Scientist: The target is a polymerase beta nucleotidyltransferase domain-containing protein from Desulfitobacteriaceae.

Target sequence: MTDSLVLNSTQIETIVHTLNKLIDPWIIILFGSYTKGRAREESDIDIAFLTDQKVDEYQSFCIAQELAELIGKSIDCVNLHSASTVFQVQVIGHGKVLYCKDETRRMYYFLRTLKEYALLNEERATILKQIKERGTIYGG

Starting minibinder: SEQFKRLISLMLEAAELIAQDQEDLQNLKDFLENAGPGDLRKVVIAFIDFAERHMQPGSSKEVLDVGIKILPAAIRLLLAQ

Predicted complex (target, then binder):
Amino acid sequence: MTDSLVLNSTQIETIVHTLNKLIDPWIIILFGSYTKGRAREESDIDIAFLTDQKVDEYQSFCIAQELAELIGKSIDCVNLHSASTVFQVQVIGHGKVLYCKDETRRMYYFLRTLKEYALLNEERATILKQIKERGTIYGG
Amino acid sequence: SEQFKRLISLMLEAAELIAQDQEDLQNLKDFLENAGPGDLRKVVIAFIDFAERHMQPGSSKEVLDVGIKILPAAIRLLLAQ
């Protein structure tokens, strides 16, 4: 099997520099195929970020296009602030942090996001149990 | 499972590094050491609540290094359910 593509240091430096210039993120996380050992020549470079600035989907698209021109590869940029808890934990659990200006903030963000996800699963398990109990009554 | 036991071990290591109250630490240790994989969500919540009570601003490098291992491991186990 061919080894998958990885980001080199120049590519990482370009991503970090460009994002810092445009939106001053406090954390940048690589996710997707480049972190799963499945990246090929045509694979997107998937970048997640958090910033104190308001960055909507159009701005994220524009940033992604600027990075794509600089790097010569397709790039997708995602603002974690508006992402679902499920998506956020997948990025945290499987992603690689490329840049973080505040490691304590990173720890609290990861902790809070993990707690939110665990509480969602607790509610879901309870709801499924209640559905099984009601389904037994209704079906039975 | 070996993955769940490894998560518990990492949580205990982190708890010992950050604890400010030995009775609170012992209560957490008793809970974690008696927990099984079916308790995963409760284990995660209990550990995070403990961490919120005991972590200080400017956590040491050792605390951050262990936390970096705990959070992805817990997330991966939760996602597998």

Colleague: All structures and binding outcomes here are computed predictions, not measurements.

Scientist: What does R41N do in the binder's helix 3?

Colleague: It gives a large predicted gain and becomes the running best. Arginine forms a salt bridge with target E122, whereas asparagine hydrogen-bonds to target N121 and E122 and touches A118. Binder K42 takes over the salt bridge, so the shorter side chain probably lets both neighbours engage this polar patch.

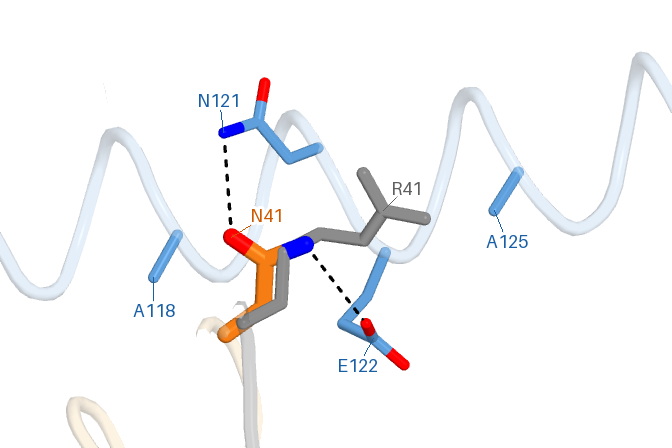
R41N beside target A118, N121, E122 and A125, with the old side chain gray, the new one orange and target residues blue. These views use one predicted model apiece and draw its polar contacts as dashes; the text follows the consensus of the predictions, so the two can differ.

Scientist: And L71F, in helix 4?

Colleague: It is predicted to be tolerated, without displacing the running best. The ring keeps target F110 and L114 and trades M107 and L111 for I92, apparently an even exchange of hydrophobic contacts.

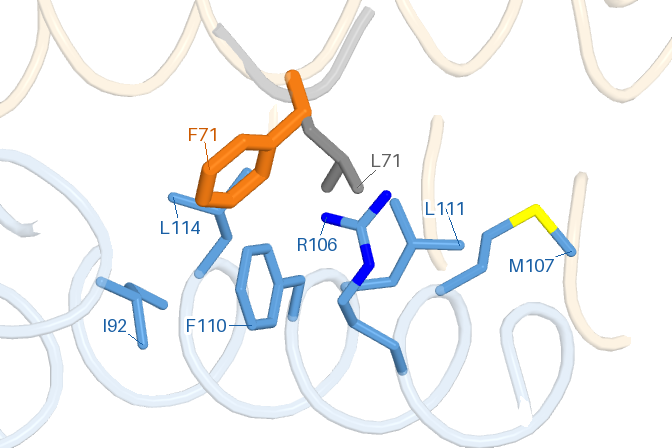
L71F among target I92, M107, F110, L111 and L114.

Scientist: How does I45K+L78I fare?

Colleague: The modelled interaction gets much weaker. Lysine in helix 3 keeps target L119 but loses A118, while isoleucine in helix 4 keeps target Y117 and swaps L114 for A118. A charge on a nonpolar patch could be costly, as could the altered branching at 78.

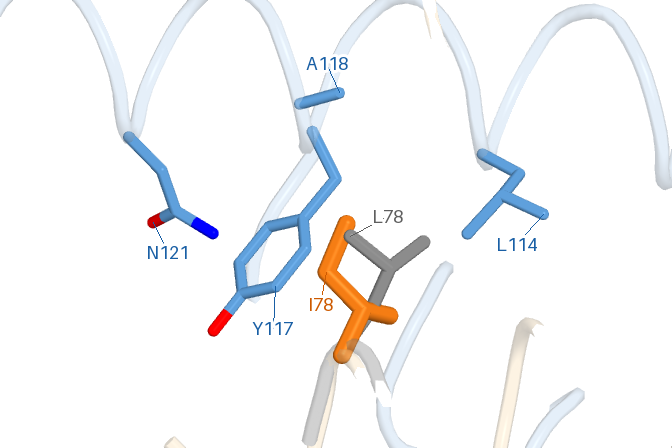
L78I near target L114, Y117 and A118.

Scientist: What about M55L+A74W?

Colleague: This candidate underperforms in silico. Leucine in the binder's loop adds target M107 to its Y108 contact, and tryptophan in helix 4 leans on target L114, which alanine only grazes. Binder L71 loses target M107, hinting that the added bulk disturbs nearby packing.

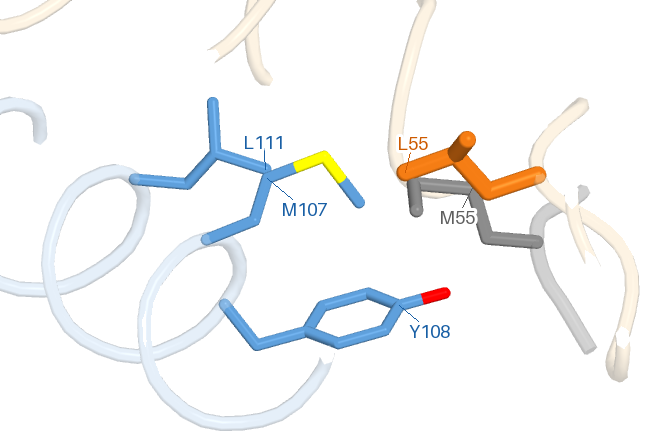
M55L beside target M107, Y108 and L111.

Scientist: And trimming two isoleucines with I48V+I75V?

Colleague: Predicted binding hardly changes, so neither is kept. Position 48, in helix 3, loses target L114 but holds L111 and K115, while position 75, in helix 4, still meets target G93 and L114. Both extra methyl groups seem dispensable.

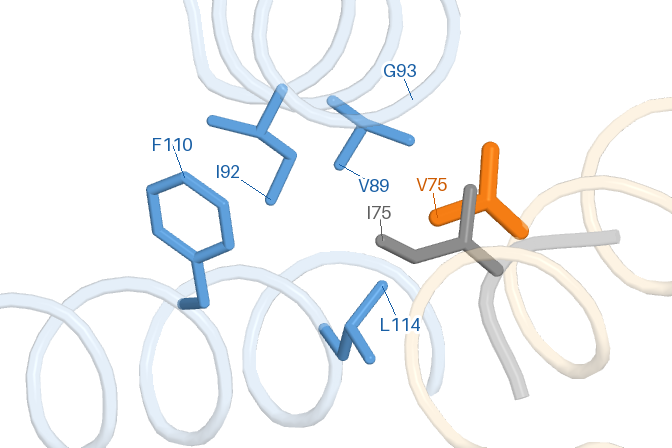
I75V near target V89, G93 and L114.

Scientist: What happens with L78D?

Colleague: It causes a large predicted loss. Aspartate hydrogen-bonds to target Y117 and N121 but gives up leucine's contact with target L114. Those bonds probably cannot repay the cost of stripping water from a charge at this hydrophobic site.

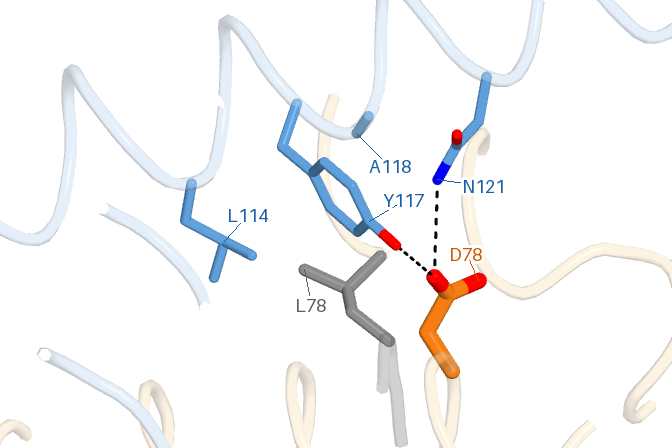
L78D beside target L114, Y117 and N121.

Scientist: How about G58P+L71V?

Colleague: The pair outperforms the running best in silico and is carried forward. Proline gives loop position 58 a steady contact with target Y108 and may stiffen the loop. Valine drops target M107 but retains F110, L111 and L114, and binder S60 gains a hydrogen bond to target T104. Neither substitution can be credited alone.

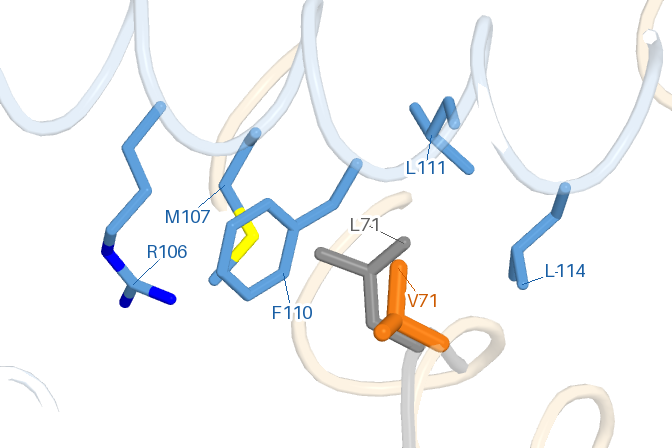
L71V among target M107, F110, L111 and L114.

Scientist: What comes of N41D+I70E?

Colleague: It is a far poorer predicted binder, with no reliable placement on the target, so its contacts are unknown. Aspartate would lose asparagine's hydrogen-bond donor and might repel target E122. Glutamate also adds a charge in helix 4, where isoleucine only brushes target L111.

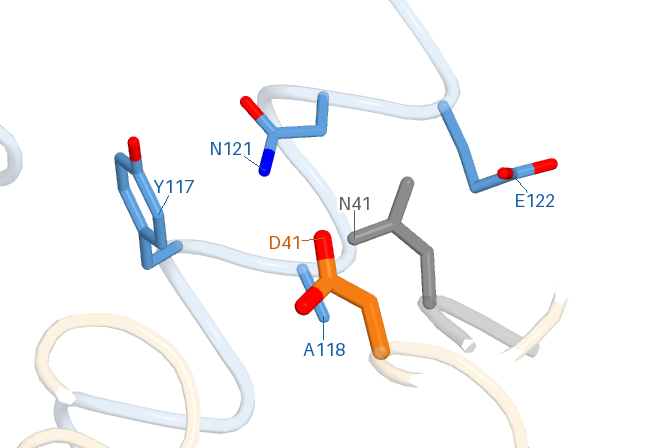
N41D laid onto the earlier design's pose, near target A118, N121 and E122.

Scientist: And K42Y+V66M?

Colleague: The modelled interaction weakens. Tyrosine replaces the salt bridge to target E122 with a hydrogen bond, perhaps a poorer match for an acid. Methionine finds no stable partner where valine skims target L111, and binder S60 and V63 lose their contacts with target T104.

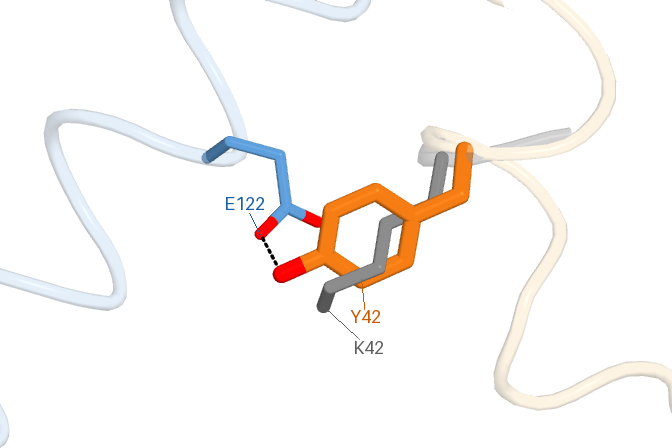
K42Y beside target E122.

Scientist: What does L64I+G67L do?

Colleague: It brings a predicted loss. In helix 4, position 64 moves from target E103 to T104, and the new leucine rests on target M107, which glycine scarcely reaches. Binder S60 and V63 again lose their hold around target T104, so crowding may be shifting this stretch.

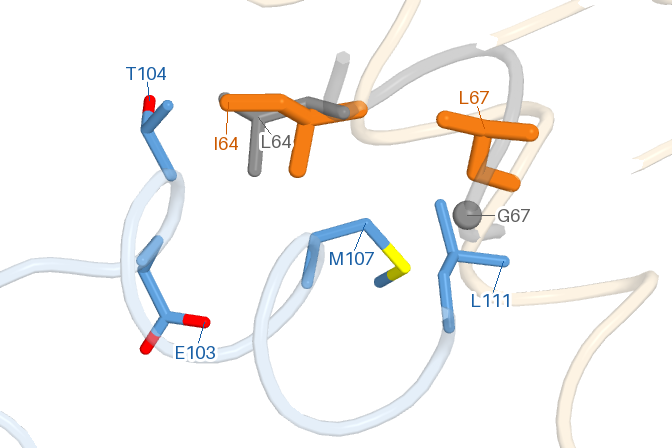
L64I+G67L near target E103, T104, M107 and L111.

Scientist: How does N41V+I75L compare?

Colleague: It is predicted to be severely damaging. Valine cannot make asparagine's hydrogen bonds to target N121 and E122, and binder K42 loses its salt bridge too. Leucine at 75 loses only target G93. The dismantled polar network seems the likelier cause, though it is not isolated here.

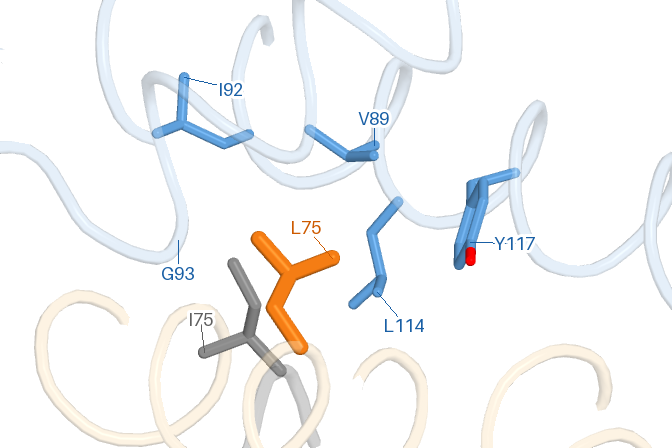
I75L among target V89, I92, G93 and L114.

Scientist: And I68D+I75A, both in helix 4?

Colleague: The modelled interaction gets stronger, making this the running best. Position 68 exchanges a glancing contact with target M107 for a salt bridge to R106. Alanine largely withdraws from target V89, I92, G93 and L114, while binder V44 and I48 gain contact with L114. The charge pair, a closer seating of helix 3, or both could be responsible.

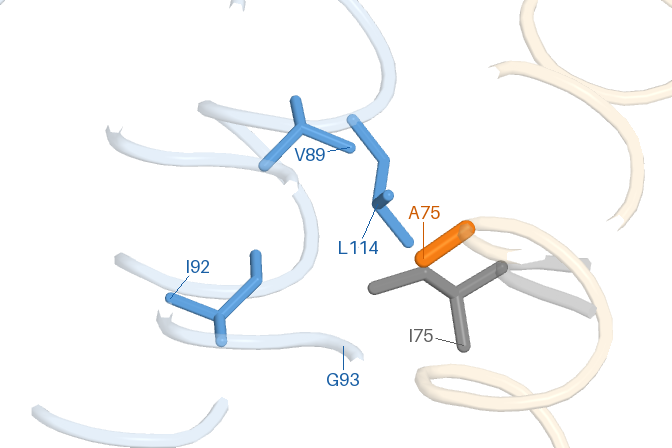
I75A near target V89, I92, G93 and L114.

Scientist: What about I48Y?

Colleague: It comes out level in silico and is not kept. Tyrosine retains target L111 and K115 and trades L114 for R112. Binder F47 gains contact with target L111, but binder E52 loses its salt bridge to target K115, so the effects may cancel.

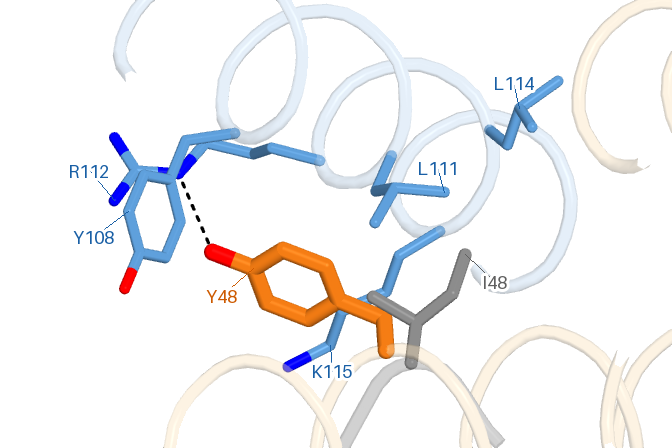
I48Y beside target L111, R112, L114 and K115.

Scientist: How does I45Y+A75R turn out?

Colleague: This is a poorer predicted binder. Arginine hydrogen-bonds to target Q90, H94 and the V89 backbone, where alanine makes little contact. Tyrosine, however, leaves target A118 and L119 for K115. Lost hydrophobic packing or the cost of burying arginine may outweigh the new bonds.

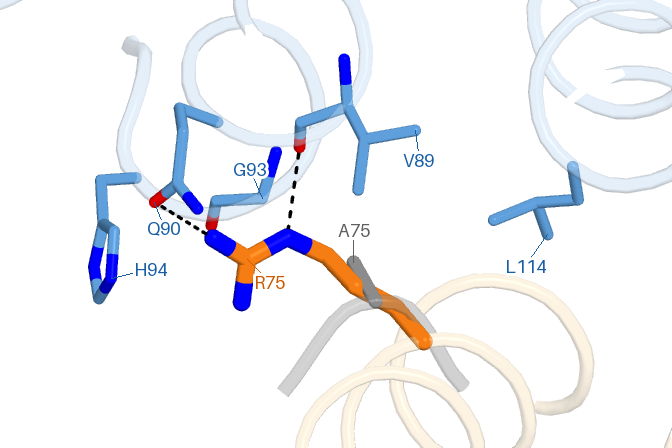
A75R among target V89, Q90, G93 and H94.

Scientist: And D68E+L79W?

Colleague: The candidate underperforms badly in silico. Glutamate keeps the salt bridge to target R106 but approaches the like-charged E103. Tryptophan, near the end of helix 4, keeps target Q90 and gains V86 while losing V89 and Y117. Either repulsion or a poorly fitting ring could explain it.

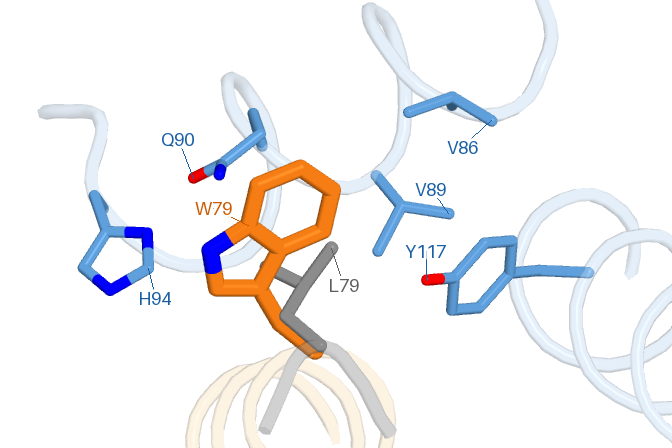
L79W near target V86, V89, Q90 and Y117.

Scientist: What does S59L+R76S change?

Colleague: Predicted binding stays about the same, and the running best stands. Leucine preserves the loop's backbone hydrogen bond to target T104 and adds contacts with M107 and Y108. Serine in helix 4 hydrogen-bonds to target H94, which arginine hardly meets. Binder M55 loses its backbone bond to target Y108, possibly offsetting these additions.

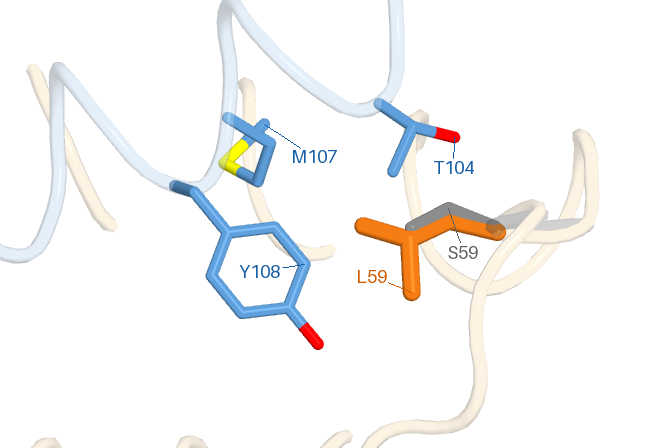
S59L beside target T104, M107 and Y108.

Scientist: How about D68E+V71Y?

Colleague: It is predicted to be tolerated, but is not carried forward. Glutamate again pairs with target R106 close to E103, while tyrosine keeps target F110 and swaps I92 and L114 for M107 and L111. This suggests L79W drives the earlier predicted loss, unless tyrosine compensates here.

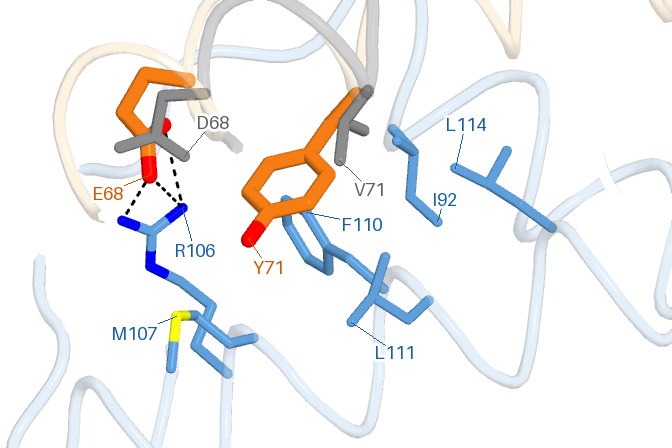
D68E+V71Y near target R106, M107, F110 and L111.

Scientist: And I48V+M55L?

Colleague: There is no clear predicted gain or loss, so neither is kept. Valine again loses target L114, and leucine loses target L111 while keeping the backbone bond to Y108. That points to A74W as the liability in M55L+A74W, although the surrounding sequence differs.

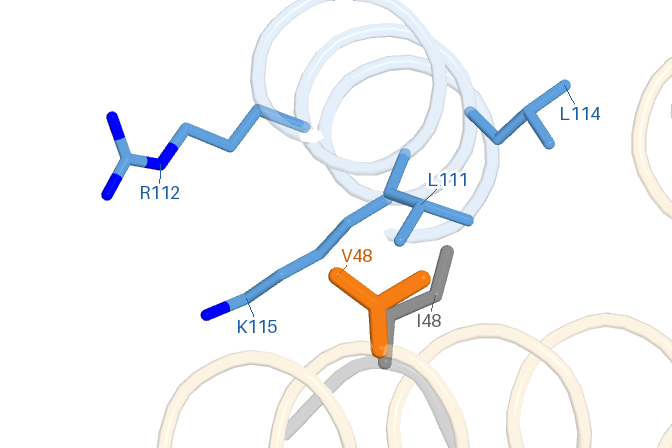
I48V beside target L111, L114 and K115.

Scientist: Which candidate is best overall?

Colleague: The one carrying R41N+G58P+I68D+L71V+I75A is a far better predicted binder than the start, with a confidently modelled interface.

Its sequence: SEQFKRLISLMLEAAELIAQDQEDLQNLKDFLENAGPGDLNKVVIAFIDFAERHMQPPSSKEVLDVGDKIVPAAARLLLAQ

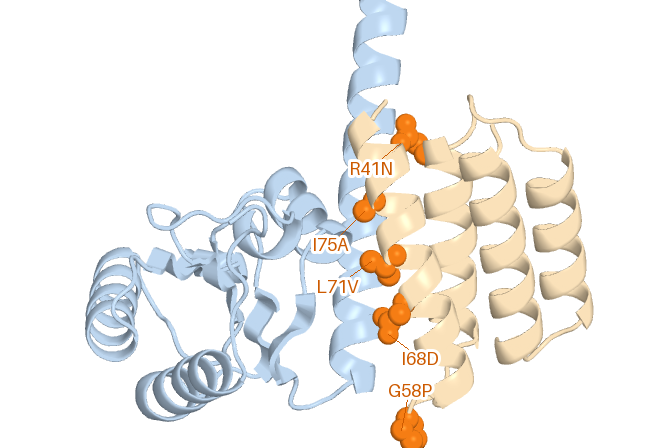
The final complex, with the target pale blue, the binder pale orange and side chains that differ from the start as orange spheres.

Scientist: So what does this target want from a binder?

Colleague: The predictions favor a hydrophobic centre with matched polar edges. Binder V44, I45, I48, V71, L78 and L79 cover the target's helical surface around V89, F110, L111, L114, Y117 and A118. At one edge, binder N41, the best-supported substitution, hydrogen-bonds to target N121 and E122, with binder K42 supplying a positive charge. Binder D49 and E52 pair with target K115, and binder D68 with target R106. The binder's loop meets target T104 and Y108 through backbone hydrogen bonds.

Binder positions 48 and 71 accept aliphatic or aromatic side chains, and 75 can be small. The predictions argue against aspartate at 78 and, less certainly because the substitutions come in pairs, against replacing N41, K42 or I45 or adding bulk at 67, 74 or 79. Extra hydrogen bonds seem a poor trade when they cost hydrophobic packing.